# Substitutions in a minibinder against a Brevibacterium DUF3846 protein

The binder covered a largely hydrophobic patch of helical surface, bordered by charged side chains and loops, on a DUF3846 domain-containing protein from Brevibacterium.

Target sequence: MNHTALRIDTDGTHRAVTIGSDDCLPRELGCDYIDCVVFTLTATAESIDVWVDDEGAFNQEANVLGTIALKEVCGTSATEYFAYQHVLYGPLLITGSGEELSSISEAAARAIASKLETYLNANL

Starting binder, 63 residues: MTAEEARKILELIMDEISDQYSNESKEVMLLSLVKMFLRKMETEEDKEEMKEIAKEFKERYIN

The two are predicted to dock like this:
């Protein structure tokens, strides 16, 4: 069973990736231990799971653009989290939220990706 | 990427986060953004200018 995730690298680039029963979240993130942060999109009230390297603060670069994009798209839920955890580290893998692994919706992926593109093209 | 382009992006981001994060958090974000921009720059002139921009922005946004 395949699911679509949005991957955001530490340089702000992003792409859709496919996650299946053969592809697990730790393998995609390239780490042994993962953590999950749940945010809610302001516009739709949709929840998303943001998967990260649990040890990323020790061995990965900060994902500043991904952090800021999530803060802007998810508003209050992101603000509460980032009051204590200043940035996310390493690549981000974003899926839908639920009891089982689910795909990120096209709407959520577009909202986040559009924000990232705004930052990367802000010379307008 | 030129240093001028990086300055515009950095100013937009730092202005947006300036009053929502602690000085510690802003410094982590600033340094991470500068490292990212340096990797995208092609000339040593732009890289040197980026380092001066980083000093300026640290003084401006992180007291």
């Amino acid at each position: 069973m395949n699911h679509t995730a949005l991957r955001i690298d530490t340089d702000g680039t992003h792409r859709a990736v496919t996650i299946g029963s053969d592809d697990c979240l730790p393998r995609e993130l390239g780490c042994d231990y993962i953590d999950c942060v749940v945010f809610t999109l302001t516009a739709t009230a949709e929840s998303i799971d943001v998967w990260v390297d649990d040890e990323g603060a020790f061995n990965q670069e900060a994902n500043v653009l991904g952090t800021i994009a999530l803060k802007e798209v998810c508003g209050t839920s992101a603000t509460e989290y980032f009051a204590y955890q200043h940035v996310l580290y390493g690549p981000l893998l974003i899926t839908g939220s639920g009891e089982e692994l689910s795909s990120i919706s096209e709407a959520a992926a577009r909202a986040i990706a559009s924000k990232l593109e705004t930052y990367l093209n802000a010379n307008l | 990427m030129t240093a001028e382009e990086a300055r515009k992006i950095l100013e937009l981001i730092m202005d947006e986060i300036s009053d929502q994060y602690s000085n510690e958090s802003k410094e982590v974000m600033l340094l991470s953004l500068v490292k990212m921009f340096l990797r995208k720059m092609e000339t040593e002139e732009d890289k040197e200018e980026m380092k001066e921009i980083a000093k300026e922005f640290k003084e401006r946004y992180i007291n």

Target V64, L65, I68 and Y119 lay in the patch, with target D11, E61, K71 and E72 around it. The binder met this surface with its first two helices and the loop between them. Below, residues belong to the binder unless marked as the target's.

All structures and outcomes were computed, not measured, with each effect judged by comparing predicted interfaces. Each step started from the best design so far, called the working design.

## 1. S32W and K35H

With S32W and K35H in helix 2, predicted affinity fell. S32 had grazed target A62 and V64, and K35 had grazed target E61. Tryptophan may have been too bulky here, but the variant could not be placed reliably, and neither substitution was tested alone.

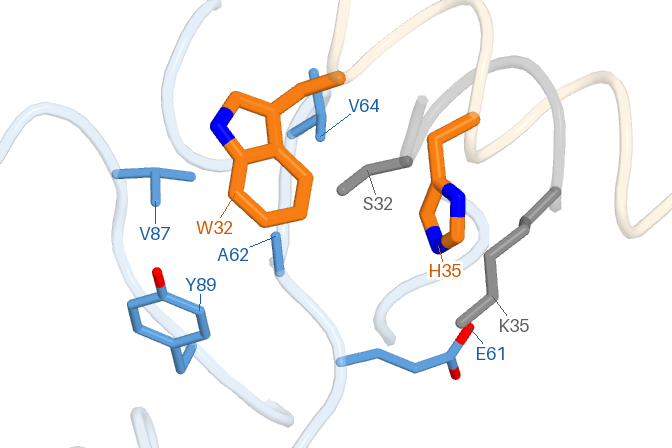
S32W and K35H near target E61, A62 and V64, with old side chains gray, new ones orange and target residues blue. In every panel, a dashed line is a polar contact in that particular model; a bond that most other predictions lack is treated as absent in the text.

## 2. V28K

V28K in helix 2 left predicted affinity about level and was not kept. Valine had rested against target V87, whereas lysine only brushed target Y89. S25 lost its hydrogen bond and packing with target H86, while S22 gained a backbone hydrogen bond to target Q85, perhaps in compensation.

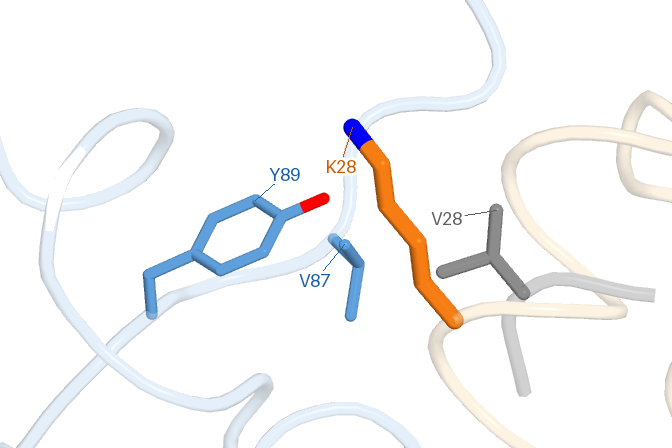
V28K beside target V87 and Y89.

## 3. I9M, Y21S, M29G and K40N

The combination of I9M, Y21S, M29G and K40N came out behind in the prediction. Y21 in the loop had lain against target K71 and F82, and M29 in helix 2 against target V64 and V87, while I9 and K40 made only faint contact. No dependable arrangement emerged, plausibly because serine and glycine could not replace two large packing side chains.

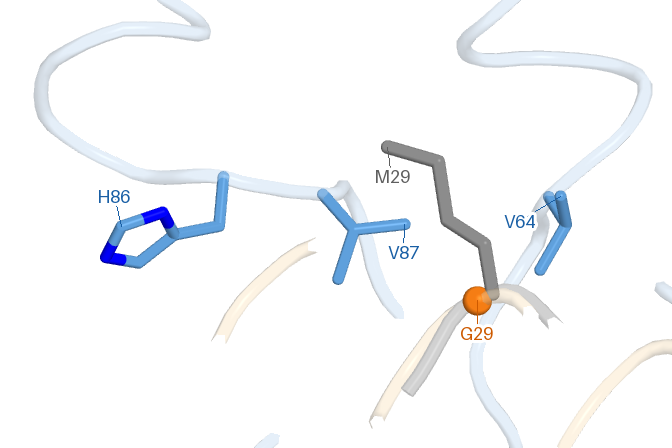
M29G with target V64, H86 and V87.

## 4. I13K, M29I, L33Y and M36Y

Together, I13K, M29I, L33Y and M36Y gave a poorer predicted binder. I13 in helix 1 had met target Y119, and the three helix 2 residues had covered target V64, L65, V87 and D11. A new charge and larger rings may have suited this mostly nonpolar surface badly, although the variant's placement was too uncertain to tell.

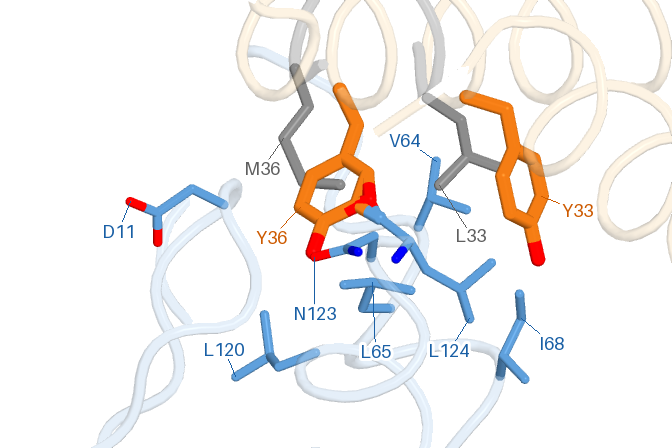
M36Y and L33Y near target D11, V64 and L65.

## 5. E16L

Predicted affinity rose sharply with E16L in helix 1, and this variant became the working design. Glutamate had touched and hydrogen-bonded to target Y119, but sat close to the like charge of target E72. Leucine nestled against both residues, and I9 gained contact with target L120. Relief of charge repulsion, together with nonpolar packing, probably outweighed the lost hydrogen bond.

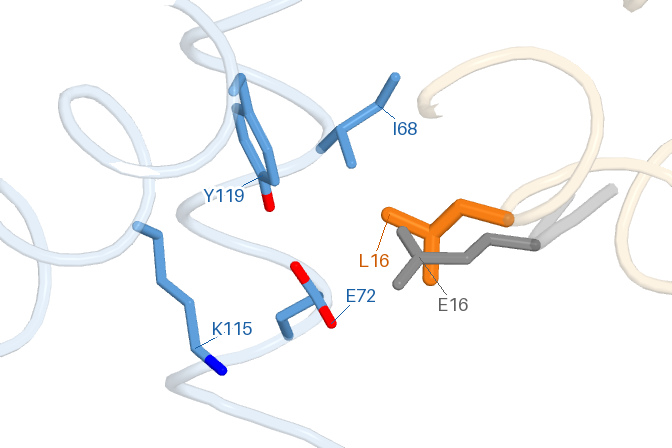
E16L among target I68, E72 and Y119.

## 6. I17V and L33N

The pair I17V and L33N came out far behind the working design in the prediction. I17 in helix 1 had contacted target I68, and L33 in helix 2 had covered target V64 and L65. The complex could not be modelled with confidence. Shortening one side chain and making the other polar likely weakened the hydrophobic centre of the interface.

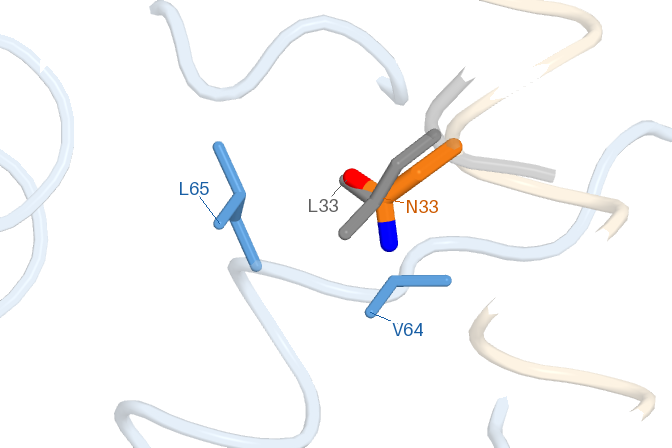
L33N opposite target V64 and L65.

## 7. K35R

K35R in helix 2 made no appreciable difference to predicted affinity and was set aside. Arginine, like lysine, only skimmed target E61, so both charge and contact stayed much the same.

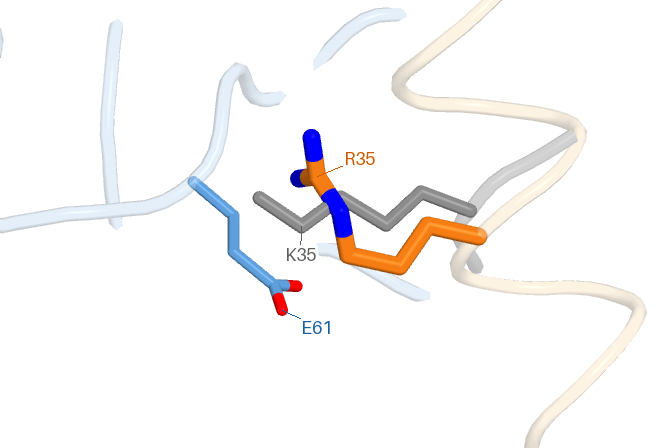
K35R beside target E61.

## 8. I9Q and S25P

Predicted affinity fell when I9Q in helix 1 was paired with S25P in helix 2. Glutamine gave up isoleucine's packing against target L120 and merely brushed target Y119, from which L12 and I13 also disengaged. Proline stayed against target H86 but lacked serine's hydrogen bond. Losses at either site could have been responsible.

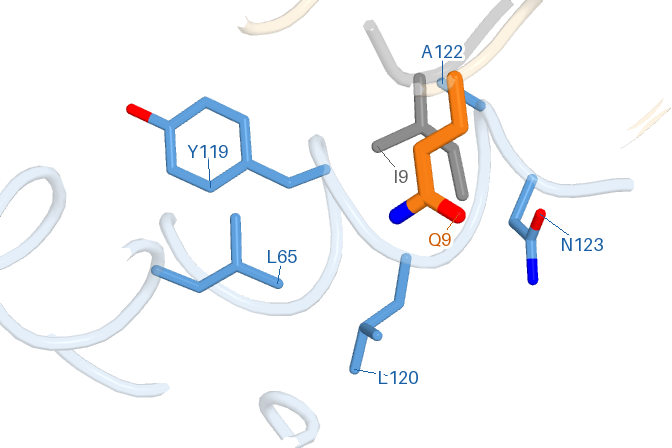
I9Q near target Y119 and L120.

## 9. M29I

M29I alone produced a far poorer predicted binder. Methionine had reached both target V64 and V87, whereas isoleucine retained only the former. Hydrophobicity therefore seemed insufficient at this helix 2 position, where a long, flexible chain apparently spanned a gap that a shorter, branched one could not.

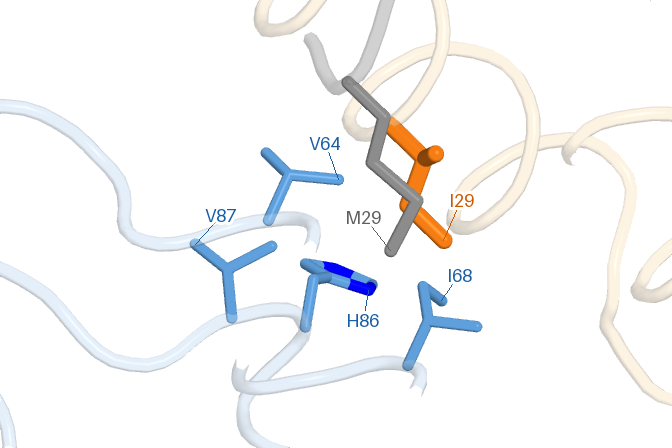
M29I with target V64, I68 and V87.

## 10. I9V, Y21F, R39K and K40Q

With I9V, Y21F, R39K and K40Q, predicted affinity fell steeply. V9 no longer rested on target L120, and Q40 lost the salt bridge that lysine made to target D11 in the working design. K8 and I13 also parted from target N123 and Y119, respectively.

By contrast, K39 preserved the salt bridge to target E61, and F21 kept target K71 while adding target T67 and F82. The contacts thus pointed toward positions 9 and 40, without isolating either.

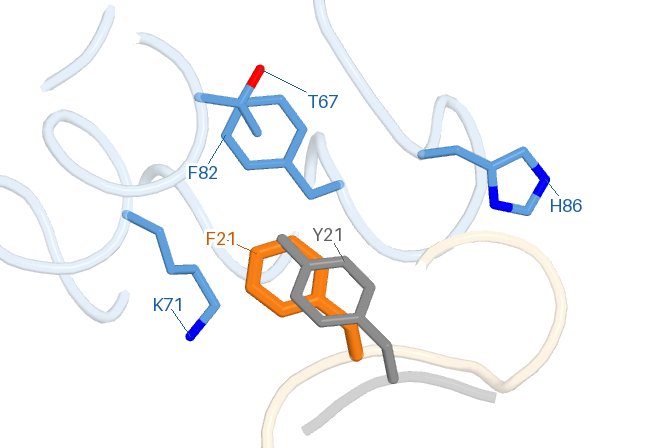
Y21F among target T67, K71 and F82.

## 11. L16F

L16F came out far behind in the prediction. Leucine had lain against target E72 and Y119, while phenylalanine met target E72 and I68. Along helix 1, K8, I9 and L12 lost their respective contacts with target N123, L120 and Y119. The larger ring may have displaced this helix, at a cost that a new contact between M36 and target L65 did not offset.

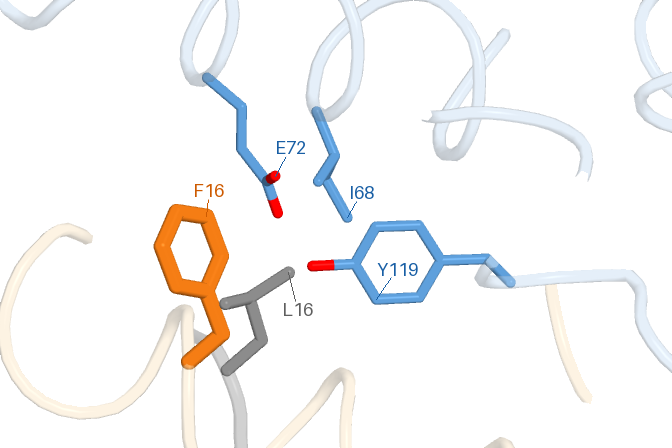
L16F beside target I68, E72 and Y119.

## 12. L16R, Q20D, S32F and M36K

The variant carrying L16R, Q20D, S32F and M36K was a much poorer predicted binder. Previously, L16 had contacted target E72 and Y119, Q20 had hydrogen-bonded to target K71, and M36 had leaned on target D11. Although each new charge looked complementary to a nearby target residue, no reliable binding arrangement was found. Lost nonpolar packing or crowding by F32 near target A62 and V64 may have dominated.

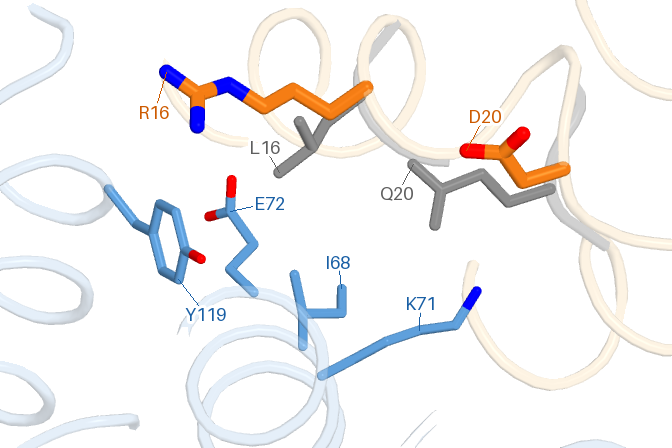
L16R and Q20D laid onto the earlier design's pose, near target K71, E72 and Y119.

## 13. K8R, S25K, S32A and K35R

K8R, S25K, S32A and K35R together came out ahead in the prediction, and all four entered the working design. R8 maintained the contact with target N123. K25 exchanged serine's interactions with target H86 for a hydrogen bond to the backbone of target Q85, and A32 lightly touched target E61, A62 and V64.

R35 now lay against target E61 and formed a salt bridge with it. Since K35R alone had been neutral in step 7, any benefit from it presumably depended on the accompanying substitutions.

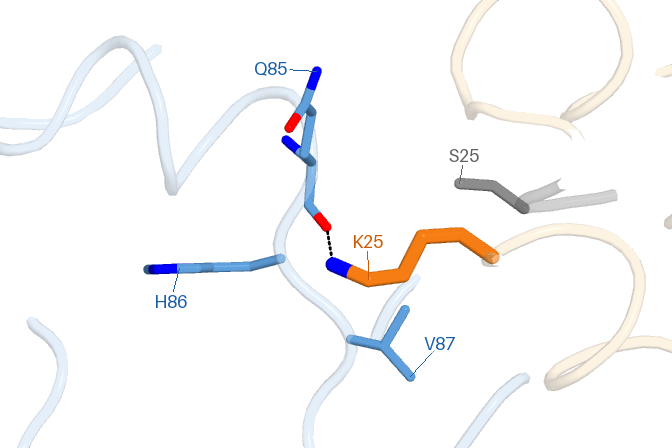
S25K alongside target Q85, H86 and V87.

## 14. Q20D, E49A, A54G and E59D

Predicted affinity fell greatly with Q20D in the loop and E49A, A54G and E59D in helix 3. Q20 had by now only grazed target K71, and the other three had no persistent target contact. With the variant's placement uncertain, the contacts did not explain the result. Glycine and aspartate form helices poorly and may have destabilized the binder itself.

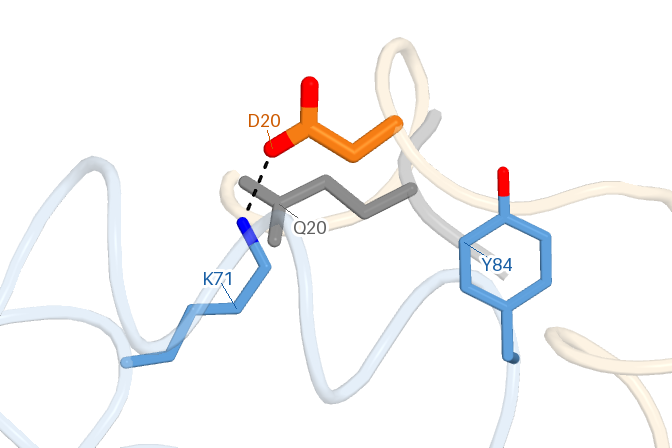
Q20D near target K71 and Y84.

## 15. R8K, A32R, L33F and R35M

Combining R8K, A32R, L33F and R35M yielded a far poorer predicted binder. R8 had contacted target N123, and R35 had made a salt bridge to target E61 that methionine could not reproduce. Larger residues at 32 and 33 may also have crowded target A62, V64 and L65, but there was no trustworthy model of the new contacts.

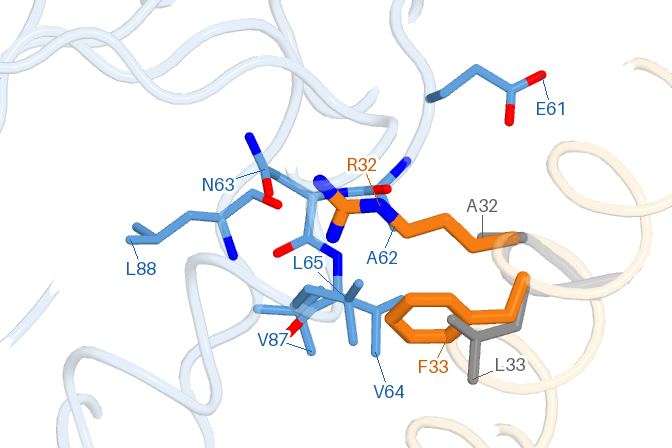
L33F and A32R superimposed on the earlier design's pose, near target E61, A62, V64 and L65.

## 16. I9Y and R39Y

I9Y and R39Y put the design far behind in the prediction. In the working design, I9 only skimmed target Y119 and L120, as R39 did target T10 and E61. The variant could not be positioned with confidence. Ring bulk or the loss of a positive charge near target E61 might have mattered.

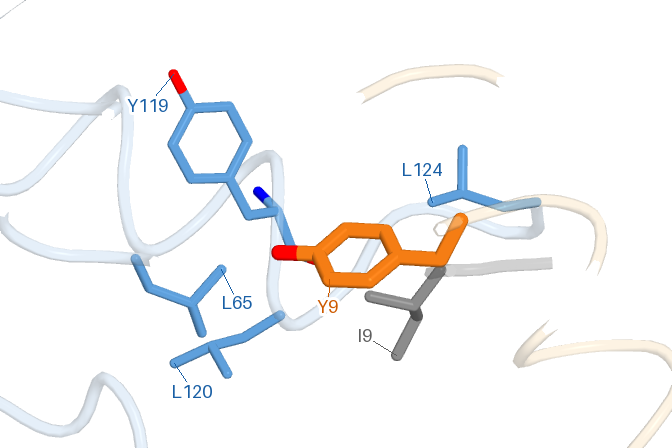
I9Y with target L65, Y119 and L120.

## 17. E5Q and Q20E

Predicted affinity rose with E5Q and Q20E, and both were retained. Where glutamine had only brushed target K71, E20 lay along it and formed a salt bridge. I13 gained packing with target I68, and K40 with target D11, although R35 lost its salt bridge to target E61. Position 5 in helix 1 had no lasting target contact before or after, so Q20E was the likelier contributor, though it was not tested alone.

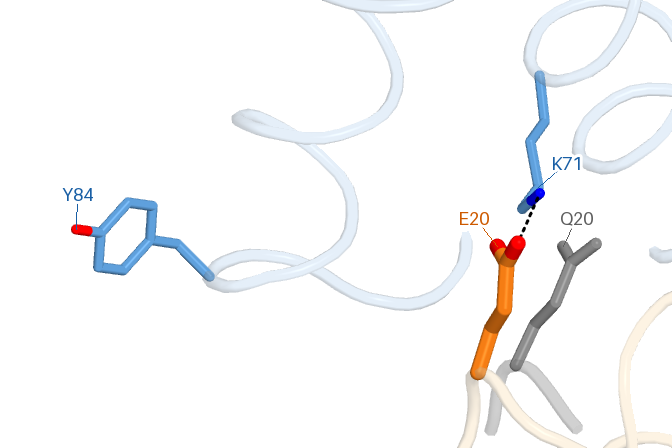
Q20E near target K71 and Y84.

## The final design and the target's preferences

The design from step 17 was the best overall and a far better predicted binder than the start. It carried E5Q, K8R, E16L, Q20E, S25K, S32A and K35R.

Final sequence: MTAEQARRILELIMDLISDEYSNEKKEVMLLALVRMFLRKMETEEDKEEMKEIAKEFKERYIN

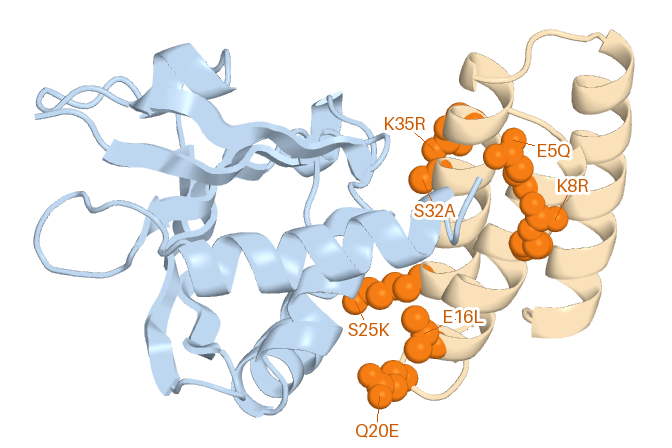
The final complex, with the target pale blue, the binder pale orange and side chains that differ from the start as orange spheres.

The predictions favored a hydrophobic centre of well-fitted side chains. In the confidently modelled final interface, I9, L12, I13 and I17 covered target L65, I68, Y119 and L120, while M29 and L33 covered target V64, L65, I68 and V87. Single substitutions gave the clearest guidance: leucine over glutamate or phenylalanine at 16, and methionine over isoleucine at 29.

At the rim, the favored design paired opposite charges: E20 with target K71, R39 with target E61, and K40 with target D11. The predictions argued against an acid beside target E72. Less certainly, because these substitutions came in groups, they also disfavored bulky residues at 32, polar or aromatic residues at 33, aspartate at 20 and replacement of isoleucine at 9.